# Tuning a nanobody against a DapH/DapD/GlmU-related protein

The nanobody covered a varied surface on a DapH/DapD/GlmU-related protein from Pseudomonadota: a short helix, exposed strands, and loops mixing hydrophobic and positively charged side chains. All structures and binding outcomes here were computed from models, and none was measured.

Target sequence: MLRRFGARVGAEAHVHPSVRIAIPWKLTLGAQCAVGDRAVLYALGPITVGTRATVSQGAHLCAGTHDLALQHRPLVKAPISIGADAWIAADAFIGPGVTVGTGAVVGARAVVTKDVAERWIVAGNPARPIRKMEK

Starting nanobody: QVQLQESGGGVVGPGGSLRLACAFSGRRSGFIGDAWFRQTPGEERDFVAAIDWSGSDTSYGDFVEGRFTITRDNAKNTVNLQMNFLKPEDTADYYCAAVRERGPADYEIYWGQGTQVTVSS

Modelled complex:
């Protein structure tokens, strides 16, 4: 179904039926990725979810927003890239233009507005680096 | 009420070209972009191409392989699909669509009536 609307969906990607997707033709879901219950993929800018990445329940990937500082609130859009094996935990928010590196972890309810380095764990609002995972 | 009228469909030989047009009227605020889809009998609609309101953010289905170009003319309130190097597999009804955002993650798609493209050999 998503592929018919222009989304690129890898083998064995699992998208919960409750996921809300805006503008599917700007969405790429890597093989074996998982997108959980009630997640929101707001793809005004392109959203890429890497191979085996997890977007947990209630997480919000927002590749667009309105600039609230201006009276007419113009639309702002910028891409989101979620690296392979990354884990976006429950109810986390990923803002426009953010790259989450391969194997990185975004903690539950974190608000991420800046890139997350490969294999780093971030948490909090605004999200801050906690530690780098050893591989 | 937003209205969409497709034109430009027809019969062409393999390798030929056609230019489809979609004319819009009655649009208000909240429209964020336009698209073309196609449908063969017994199948669901397939995504062909999309373009945002600015005209610079375009997307294409993989089967397009660089053969089609979507453009928009805001002065004429139209969106066009230039189709080159047509193959028999491109035979379908082509539908234009307008995408309206009513709120965060709340989208509505308005469809035209379709125009037939037949590539015969």
């Amino acid at each position: 179904m998503l592929r018919r609307f222009g989304a690129r969906v890898g083998a064995e990607a699992h998208v919960h039926p409750s996921v809300r997707i805006a503008i599917p033709w700007k969405l790429t879901l890597g093989a074996q990725c998982a997108v959980g219950d009630r997640a929101v993929l707001y793809a005004l800018g392109p959203i890429t979810v890497g191979t085996r990445a997890t977007v947990s329940q209630g997480a919000h990937l927002c590749a667009g927003t309105h600039d609230l500082a201006l009276q007419h609130r113009p639309l702002v859009k910028a891409p989101i890239s979620i690296g392979a094996d990354a884990w976006i935990a429950a109810d986390a928010f990923i803002g426009p233009g953010v790259t989450v590196g391969t194997g990185a972890v975004v903690g539950a309810r974190a608000v991420v507005t800046k890139d997350v380095a490969e294999r780093w764990i971030v948490a909090g609002n605004p999200a801050r680096p906690i530690r780098k995972m050893e591989k | 009420q937003v209205q969409l009228q497709e034109s430009g469909g027809g019969v062409v030989g393999p390798g030929g070209s056609l230019r489809l047009a979609c004319a819009f009227s009655g649009r208000r605020s909240g429209f964020i972009g336009d698209a073309w889809f196609r449908q063969t009998p017994g199948e669901e609609r397939d995504f062909v191409a999309a373009i945002d309101w600015s005209g610079s953010d375009t997307s294409y289905g993989d089967f397009v392989e660089g053969r089609f170009t979507i453009t928009r003319d805001n002065a004429k309130n139209t969106v066009n699909l230039q189709m080159n190097f047509l193959k028999p597999e491109d035979t379908a009804d082509y539908y234009c669509a307008a995408v309206r955002e009513r709120g965060p993650a709340d989208y509505e798609i308005y469809w035209g009536q379709g125009t037939q493209v037949t590539v015969s050999s």

Numbering runs sequentially along each chain, without an antibody scheme. Initially, the binder's framework lay against target R4 and F5, CDR1 touched target I23, CDR2 faced target W25, K26 and K77, and CDR3 reached target R20, A22 and Y42. Each mutant was made from the best design so far, called the reference, and compared with it.

## 1. G33→E

Given G33→E, the binder was predicted to bind far better. The CDR1 glycine had made no lasting contact. Glutamate packed against target I23 and W25, hydrogen-bonded to W25 and formed a salt bridge with target K26. A side chain long enough to reach this loop probably put unused space to work. This mutant became the reference.

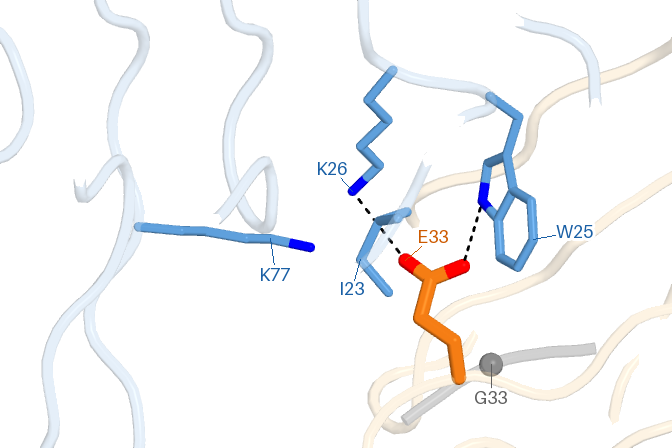
G33→E with target I23, W25, K26 and K77; close-ups show old side chains in gray, new ones in orange and target residues in blue. Only one of the repeated predictions is pictured each time, with dashes for its possible hydrogen bonds; some don't hold up in repeat predictions, and the text doesn't count them.

## 2. D52→T + E101→G + Y107→E

Carrying D52→T + E101→G + Y107→E, the binder was predicted to be much weaker. In CDR2, threonine lost the salt bridge to target K77. In CDR3, glycine gave up hydrogen bonds and packing with target Y42 and H66, while E107 kept target A22 but left Y42. Any of these losses could have mattered.

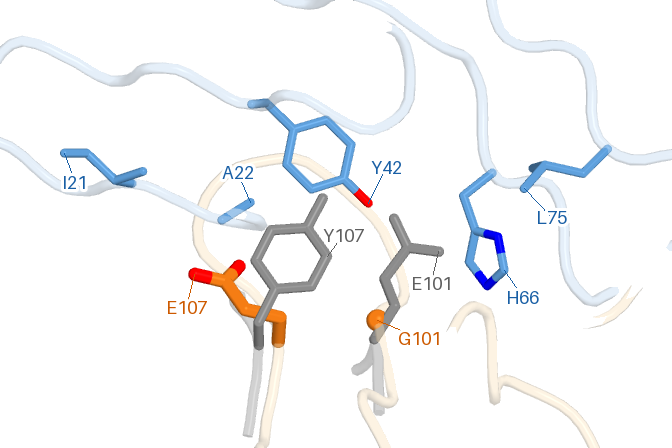
Y107→E and E101→G with target I21, A22, Y42, H66 and L75.

## 3. D57→F

With D57→F, the modelled binder held the target far less tightly. The CDR2 aspartate had formed salt bridges with target K26 and K77. Phenylalanine packed against target K26 and P46 instead. Because this mutation stood alone, it suggested that hydrophobic contact was a poor substitute for negative charge between the lysines.

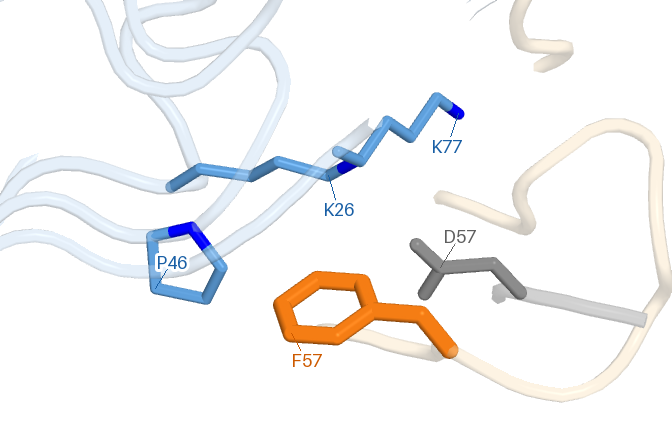
D57→F with target K26, P46 and K77.

## 4. D57→Y + S59→T + D106→G

The predicted effect of D57→Y + S59→T + D106→G was strongly negative. None of the new residues made a steady contact. Position 57 lost the target lysines, position 59 lost target W25, and position 106 in CDR3 lost its salt bridge with target R20. Removing acids opposite positive residues was the likely cost.

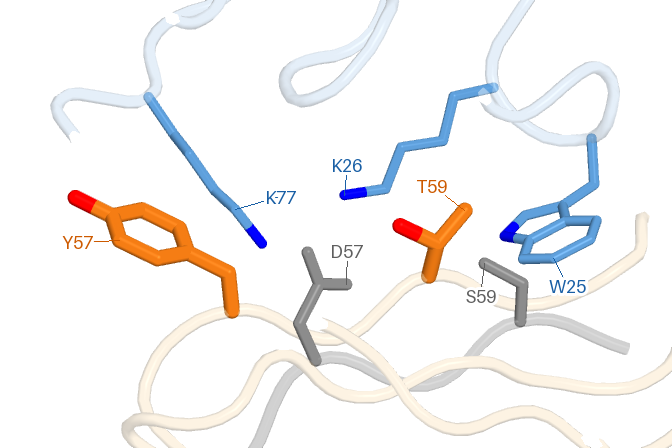
D57→Y and S59→T with target W25, K26 and K77.

## 5. D57→T + V99→L

For D57→T + V99→L, the prediction was much looser binding. Threonine, though small and polar, reached neither target lysine consistently. In CDR3, leucine traded valine's contact with target W25 for target I23, which binder E33 stopped touching. The lost charge might have been enough, leaving leucine's share uncertain.

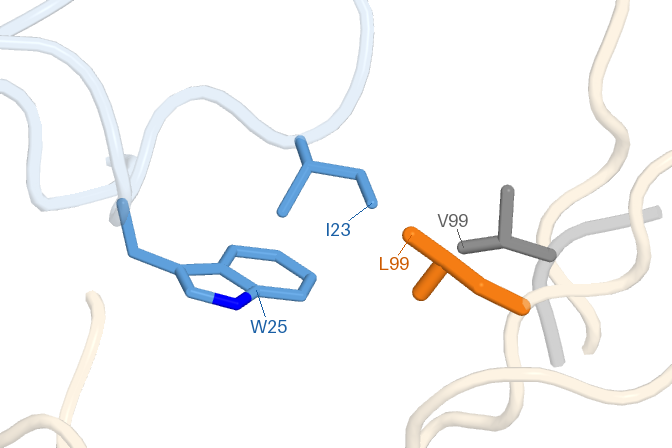
V99→L with target I23 and W25.

## 6. A105→Y

The computed affinity of A105→Y came out about even with the reference. Tyrosine kept this CDR3 position's backbone hydrogen bond to target R20 and packing on target V40, and added target Y42 and H60. The ring fitted, but its extra contacts brought no evident benefit, so the reference stayed.

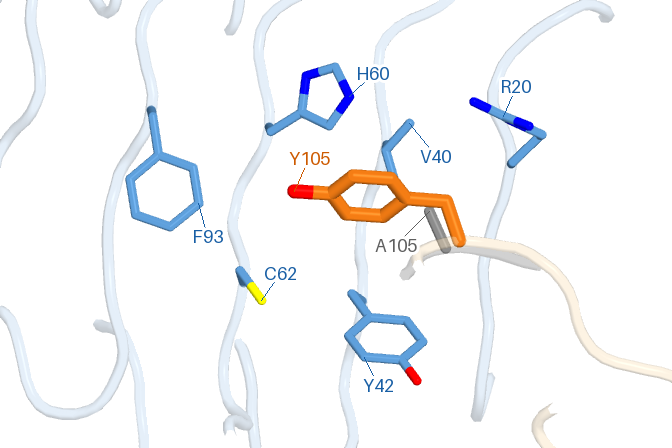
A105→Y with target R20, V40, Y42, H60, C62 and F93.

## 7. W53→L + E108→D

Given W53→L + E108→D, the binder was expected to bind much as before. Neither position 53 in CDR2 nor 108 in CDR3 engaged the target steadily, before or after, which probably explained the tolerance. Neither mutation was kept.

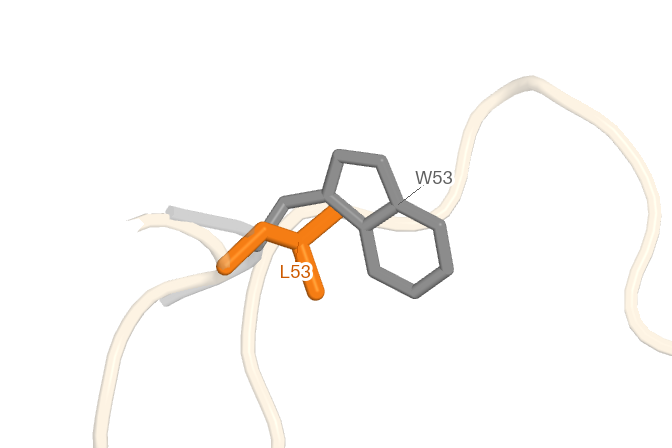
W53→L, with no target residue near enough to draw.

## 8. A50→K + D52→E + D57→T

Carrying A50→K + D52→E + D57→T, the nanobody was probably a far weaker binder. These CDR2 positions had held target W25, K26 and K77. The mutant could not be placed reliably on the target, so its contacts were unknown. Adding a positive charge and removing a negative one near lysines was a plausible cause.

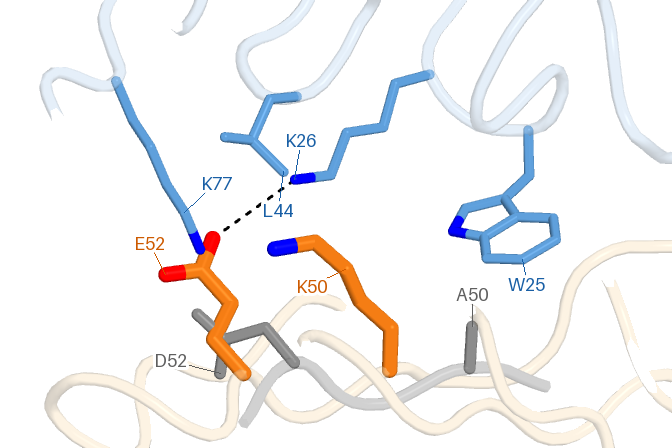
D52→E and A50→K with target W25, K26, L44 and K77.

## 9. A50→R + D106→T + Y107→G

With A50→R + D106→T + Y107→G, the modelled binder bound less tightly. Arginine still packed on target W25 but brought positive charge close to target K26 and K77. T106 lost the salt bridge to target R20, and G107 only grazed target A22. The binder shifted, losing the salt bridges from its E33 to target K26 and its D46 to target R4. Repulsion may have contributed.

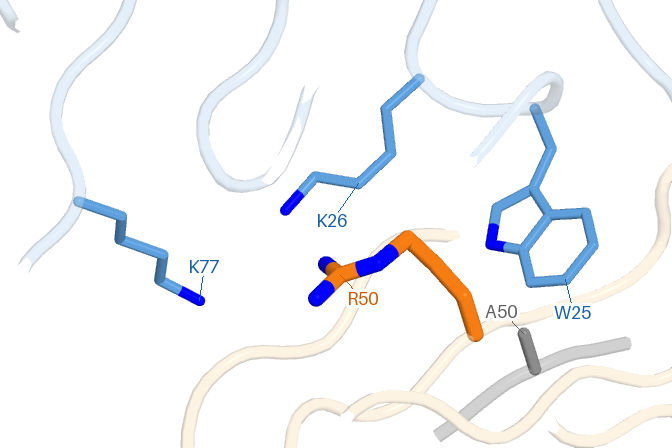
A50→R with target W25, K26 and K77.

## 10. E33→Q + A105→P

The predicted effect of E33→Q + A105→P was positive. Glutamine preserved the packing on target I23 and W25 and the hydrogen bond to W25, but dropped the K26 salt bridge, so that charge seemed dispensable. Proline, lacking a backbone NH, packed on target R20 and V40 without alanine's hydrogen bond, and may have stiffened CDR3. Binder W53 also reached target L44 and K77. Neither mutation could be credited alone, and both entered the reference.

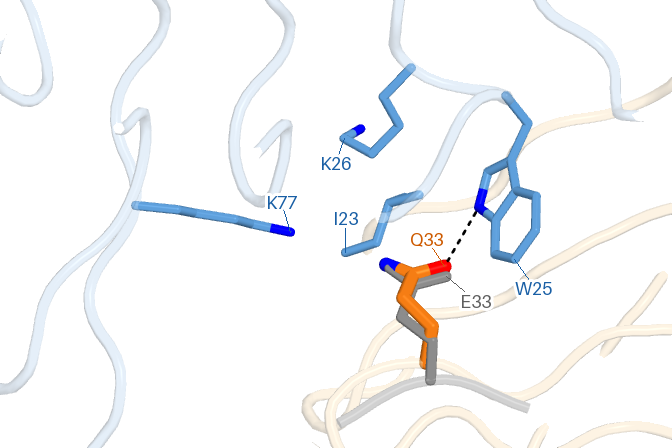
E33→Q with target I23, W25, K26 and K77.

## 11. D52→W + E101→V + E108→K

For D52→W + E101→V + E108→K, much looser binding was predicted. Tryptophan replaced the salt bridge to target K77 with packing on target L44, L75 and K77. Valine exchanged a hydrogen bond to target H66 for packing on target Y42 and L44, while K108 stayed out of contact. Losing D52 was a reasonable suspect, though the binder also became more positive overall.

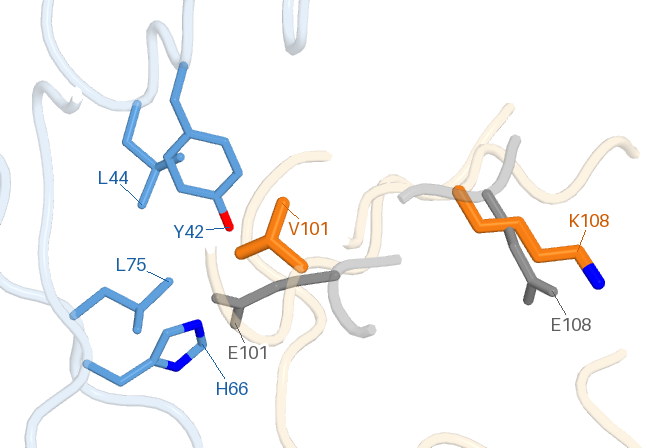
E101→V and E108→K with target Y42, L44, H66 and L75.

## 12. E101→V + P104→Y + Y107→V

The computed affinity of E101→V + P104→Y + Y107→V came out ahead. In CDR3, P104 had touched only target Y42; tyrosine spread across target Y42, H60 and C62 and hydrogen-bonded to H60. V101 packed on target H66 in place of hydrogen-bonding to it. V107 kept target A22 but gave up packing and a backbone hydrogen bond at target I21. Better coverage of the strands plausibly helped, although no mutation was isolated. All three joined the reference.

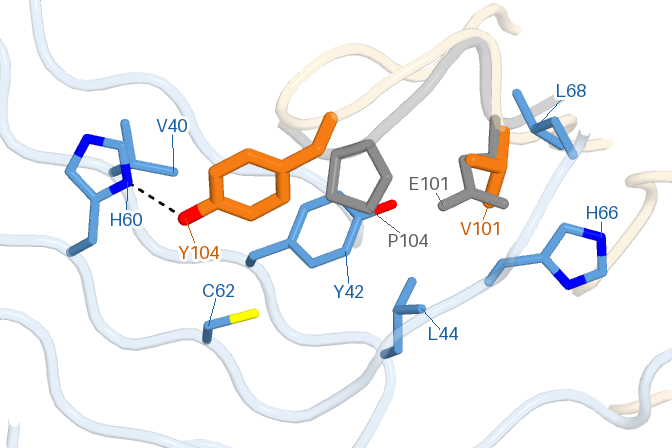
P104→Y and E101→V with target V40, Y42, L44, H60, C62, H66 and L68.

## 13. A50→V + D106→Q

Given A50→V + D106→Q, the binder was predicted to bind far worse. Valine still touched target W25, but binder Q33 and A35 no longer packed there, hinting at crowding. Neutral glutamine also lost the salt bridge to target R20, offering another explanation.

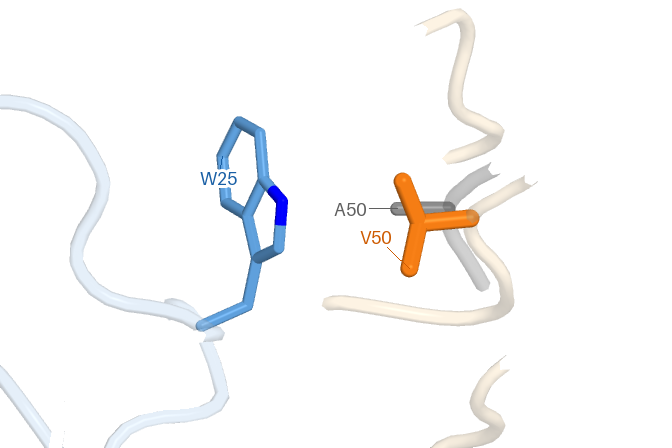
A50→V with target W25.

## 14. A50→S + D52→A + V101→I

Carrying A50→S + D52→A + V101→I, the binder was likely much weaker. Serine added a hydrogen bond to target W25, and isoleucine moved from target H66 to L44 and L75. Alanine could not pair with target K77, and binder D57 lost that partner too, while Q33 stopped packing on target I23 and W25. The abandoned lysine again pointed toward D52.

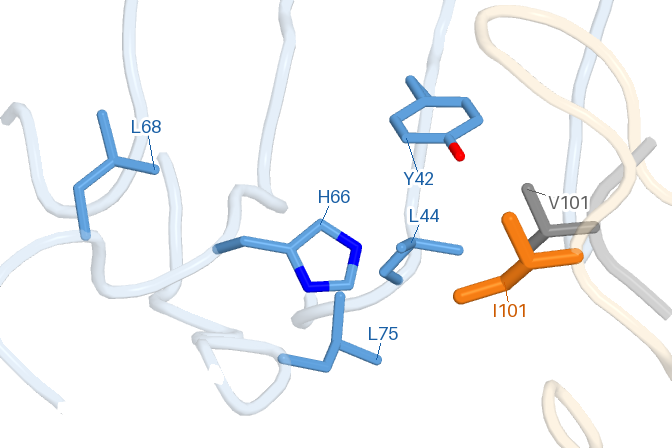
V101→I with target Y42, L44, H66, L68 and L75.

## 15. A50→G + Y104→F + P105→G

With A50→G + Y104→F + P105→G, binding appeared less tight in the model. G50 scarcely reached target W25, and G105 scarcely reached target V40. Phenylalanine retained target H60 and C62 but lost Y42 and, lacking a hydroxyl, the hydrogen bond to H60. Thinner packing and a more flexible loop may both have counted.

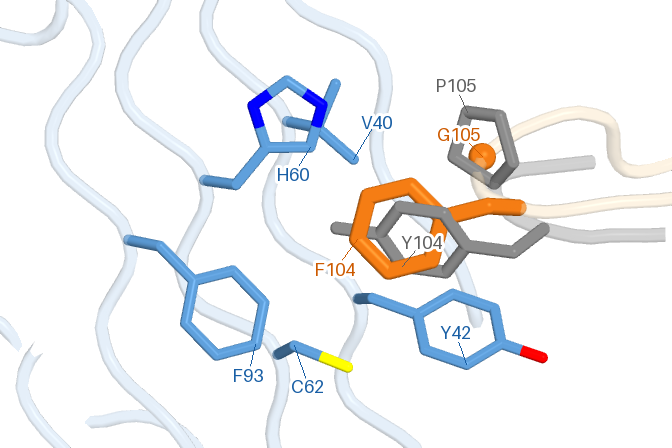
Y104→F and P105→G with target V40, Y42, H60, C62 and F93.

## 16. Y104→G + V107→F

The predicted effect of Y104→G + V107→F was strongly negative. Glycine offered only a backbone hydrogen bond to target Y42 where tyrosine had covered the strands. F107 added target I21 to its A22 contact, apparently too little to compensate.

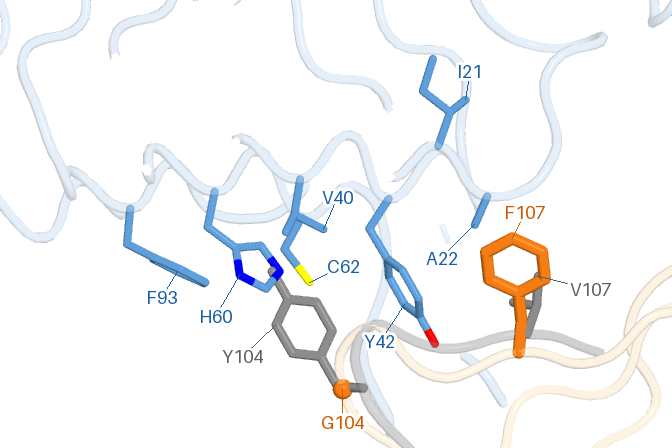
Y104→G and V107→F with target I21, A22, V40, Y42, H60, C62 and F93.

## 17. Y104→P + V107→Y

For Y104→P + V107→Y, which restored the original residues, looser binding was predicted. Proline packed on target Y42, H60, C62 and H66 but lacked the hydrogen bond to H60. Y107 regained target I21, while binder D106 lost its salt bridge to target R20. Since V101 remained, the result supported the Y104 and V107 pairing.

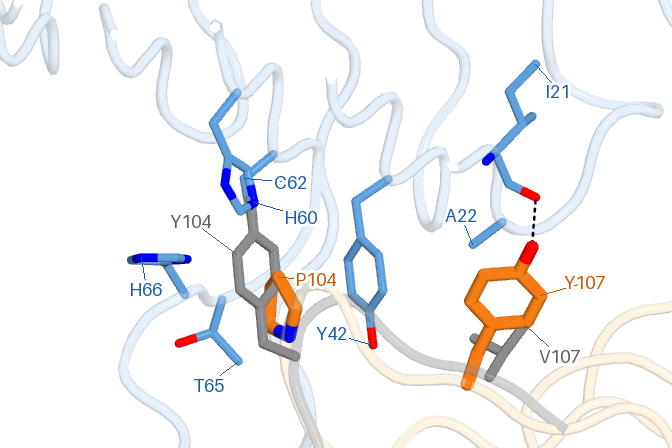
Y104→P and V107→Y with target I21, A22, Y42, H60, C62, T65 and H66.

## 18. G103→T + V107→A

The computed affinity of G103→T + V107→A came out roughly level. Position 103 in CDR3 made no stable contact either way, and alanine packed on target A22 as valine had. A small side chain seemed sufficient there. The reference stayed.

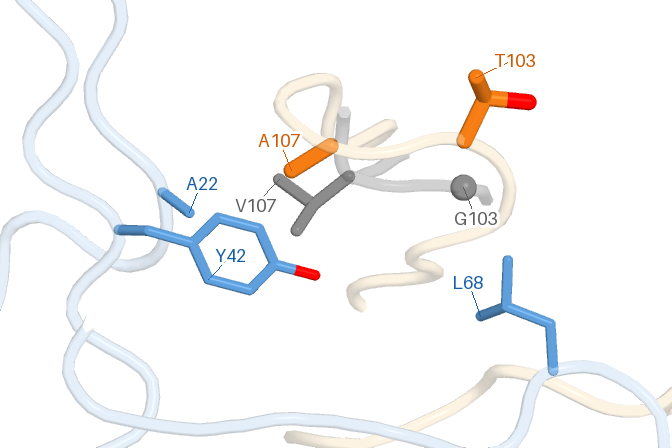
V107→A and G103→T with target A22, Y42 and L68.

## What the target favors

The best design was mutant 12, carrying G33→Q + E101→V + P104→Y + A105→P + Y107→V. It had a confidently modelled interface and was predicted to bind far better than the start.

Final nanobody: QVQLQESGGGVVGPGGSLRLACAFSGRRSGFIQDAWFRQTPGEERDFVAAIDWSGSDTSYGDFVEGRFTITRDNAKNTVNLQMNFLKPEDTADYYCAAVRVRGYPDVEIYWGQGTQVTVSS

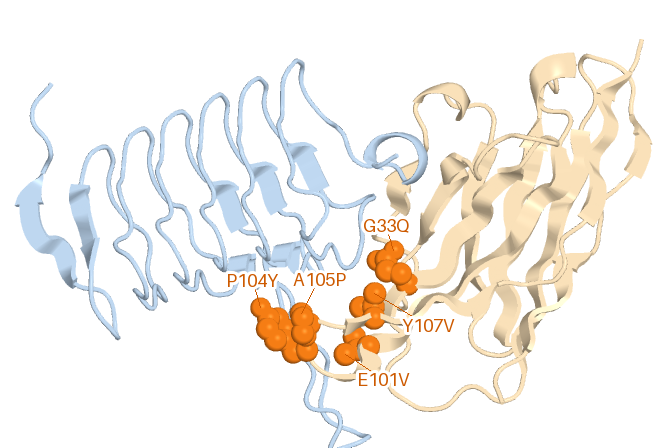
The final complex, with the target pale blue, the binder pale orange and side chains differing from the start as orange spheres.

The predictions favored acids facing the target's positive residues: binder D57 at K26 and K77, D52 at K77, and D106 at R20. Only D57 was tested alone. The unmutated framework supplied E43 and D46 at target R4, and F37 and F47 at target F5 and W25.

Around target I23 and W25, they favored a long, hydrogen-bonding side chain at binder position 33, with alanine retained at 50 and valine at 99. In CDR3, the preferred combination put Y104 across target Y42, H60 and C62, P105 on V40, V101 on H66, and valine or alanine at 107 on A22.

The models argued against removing those acids, placing positive charge near the target lysines, or stripping packing residues down to glycine. Extra bulk that merely added contacts did not reliably improve predicted binding.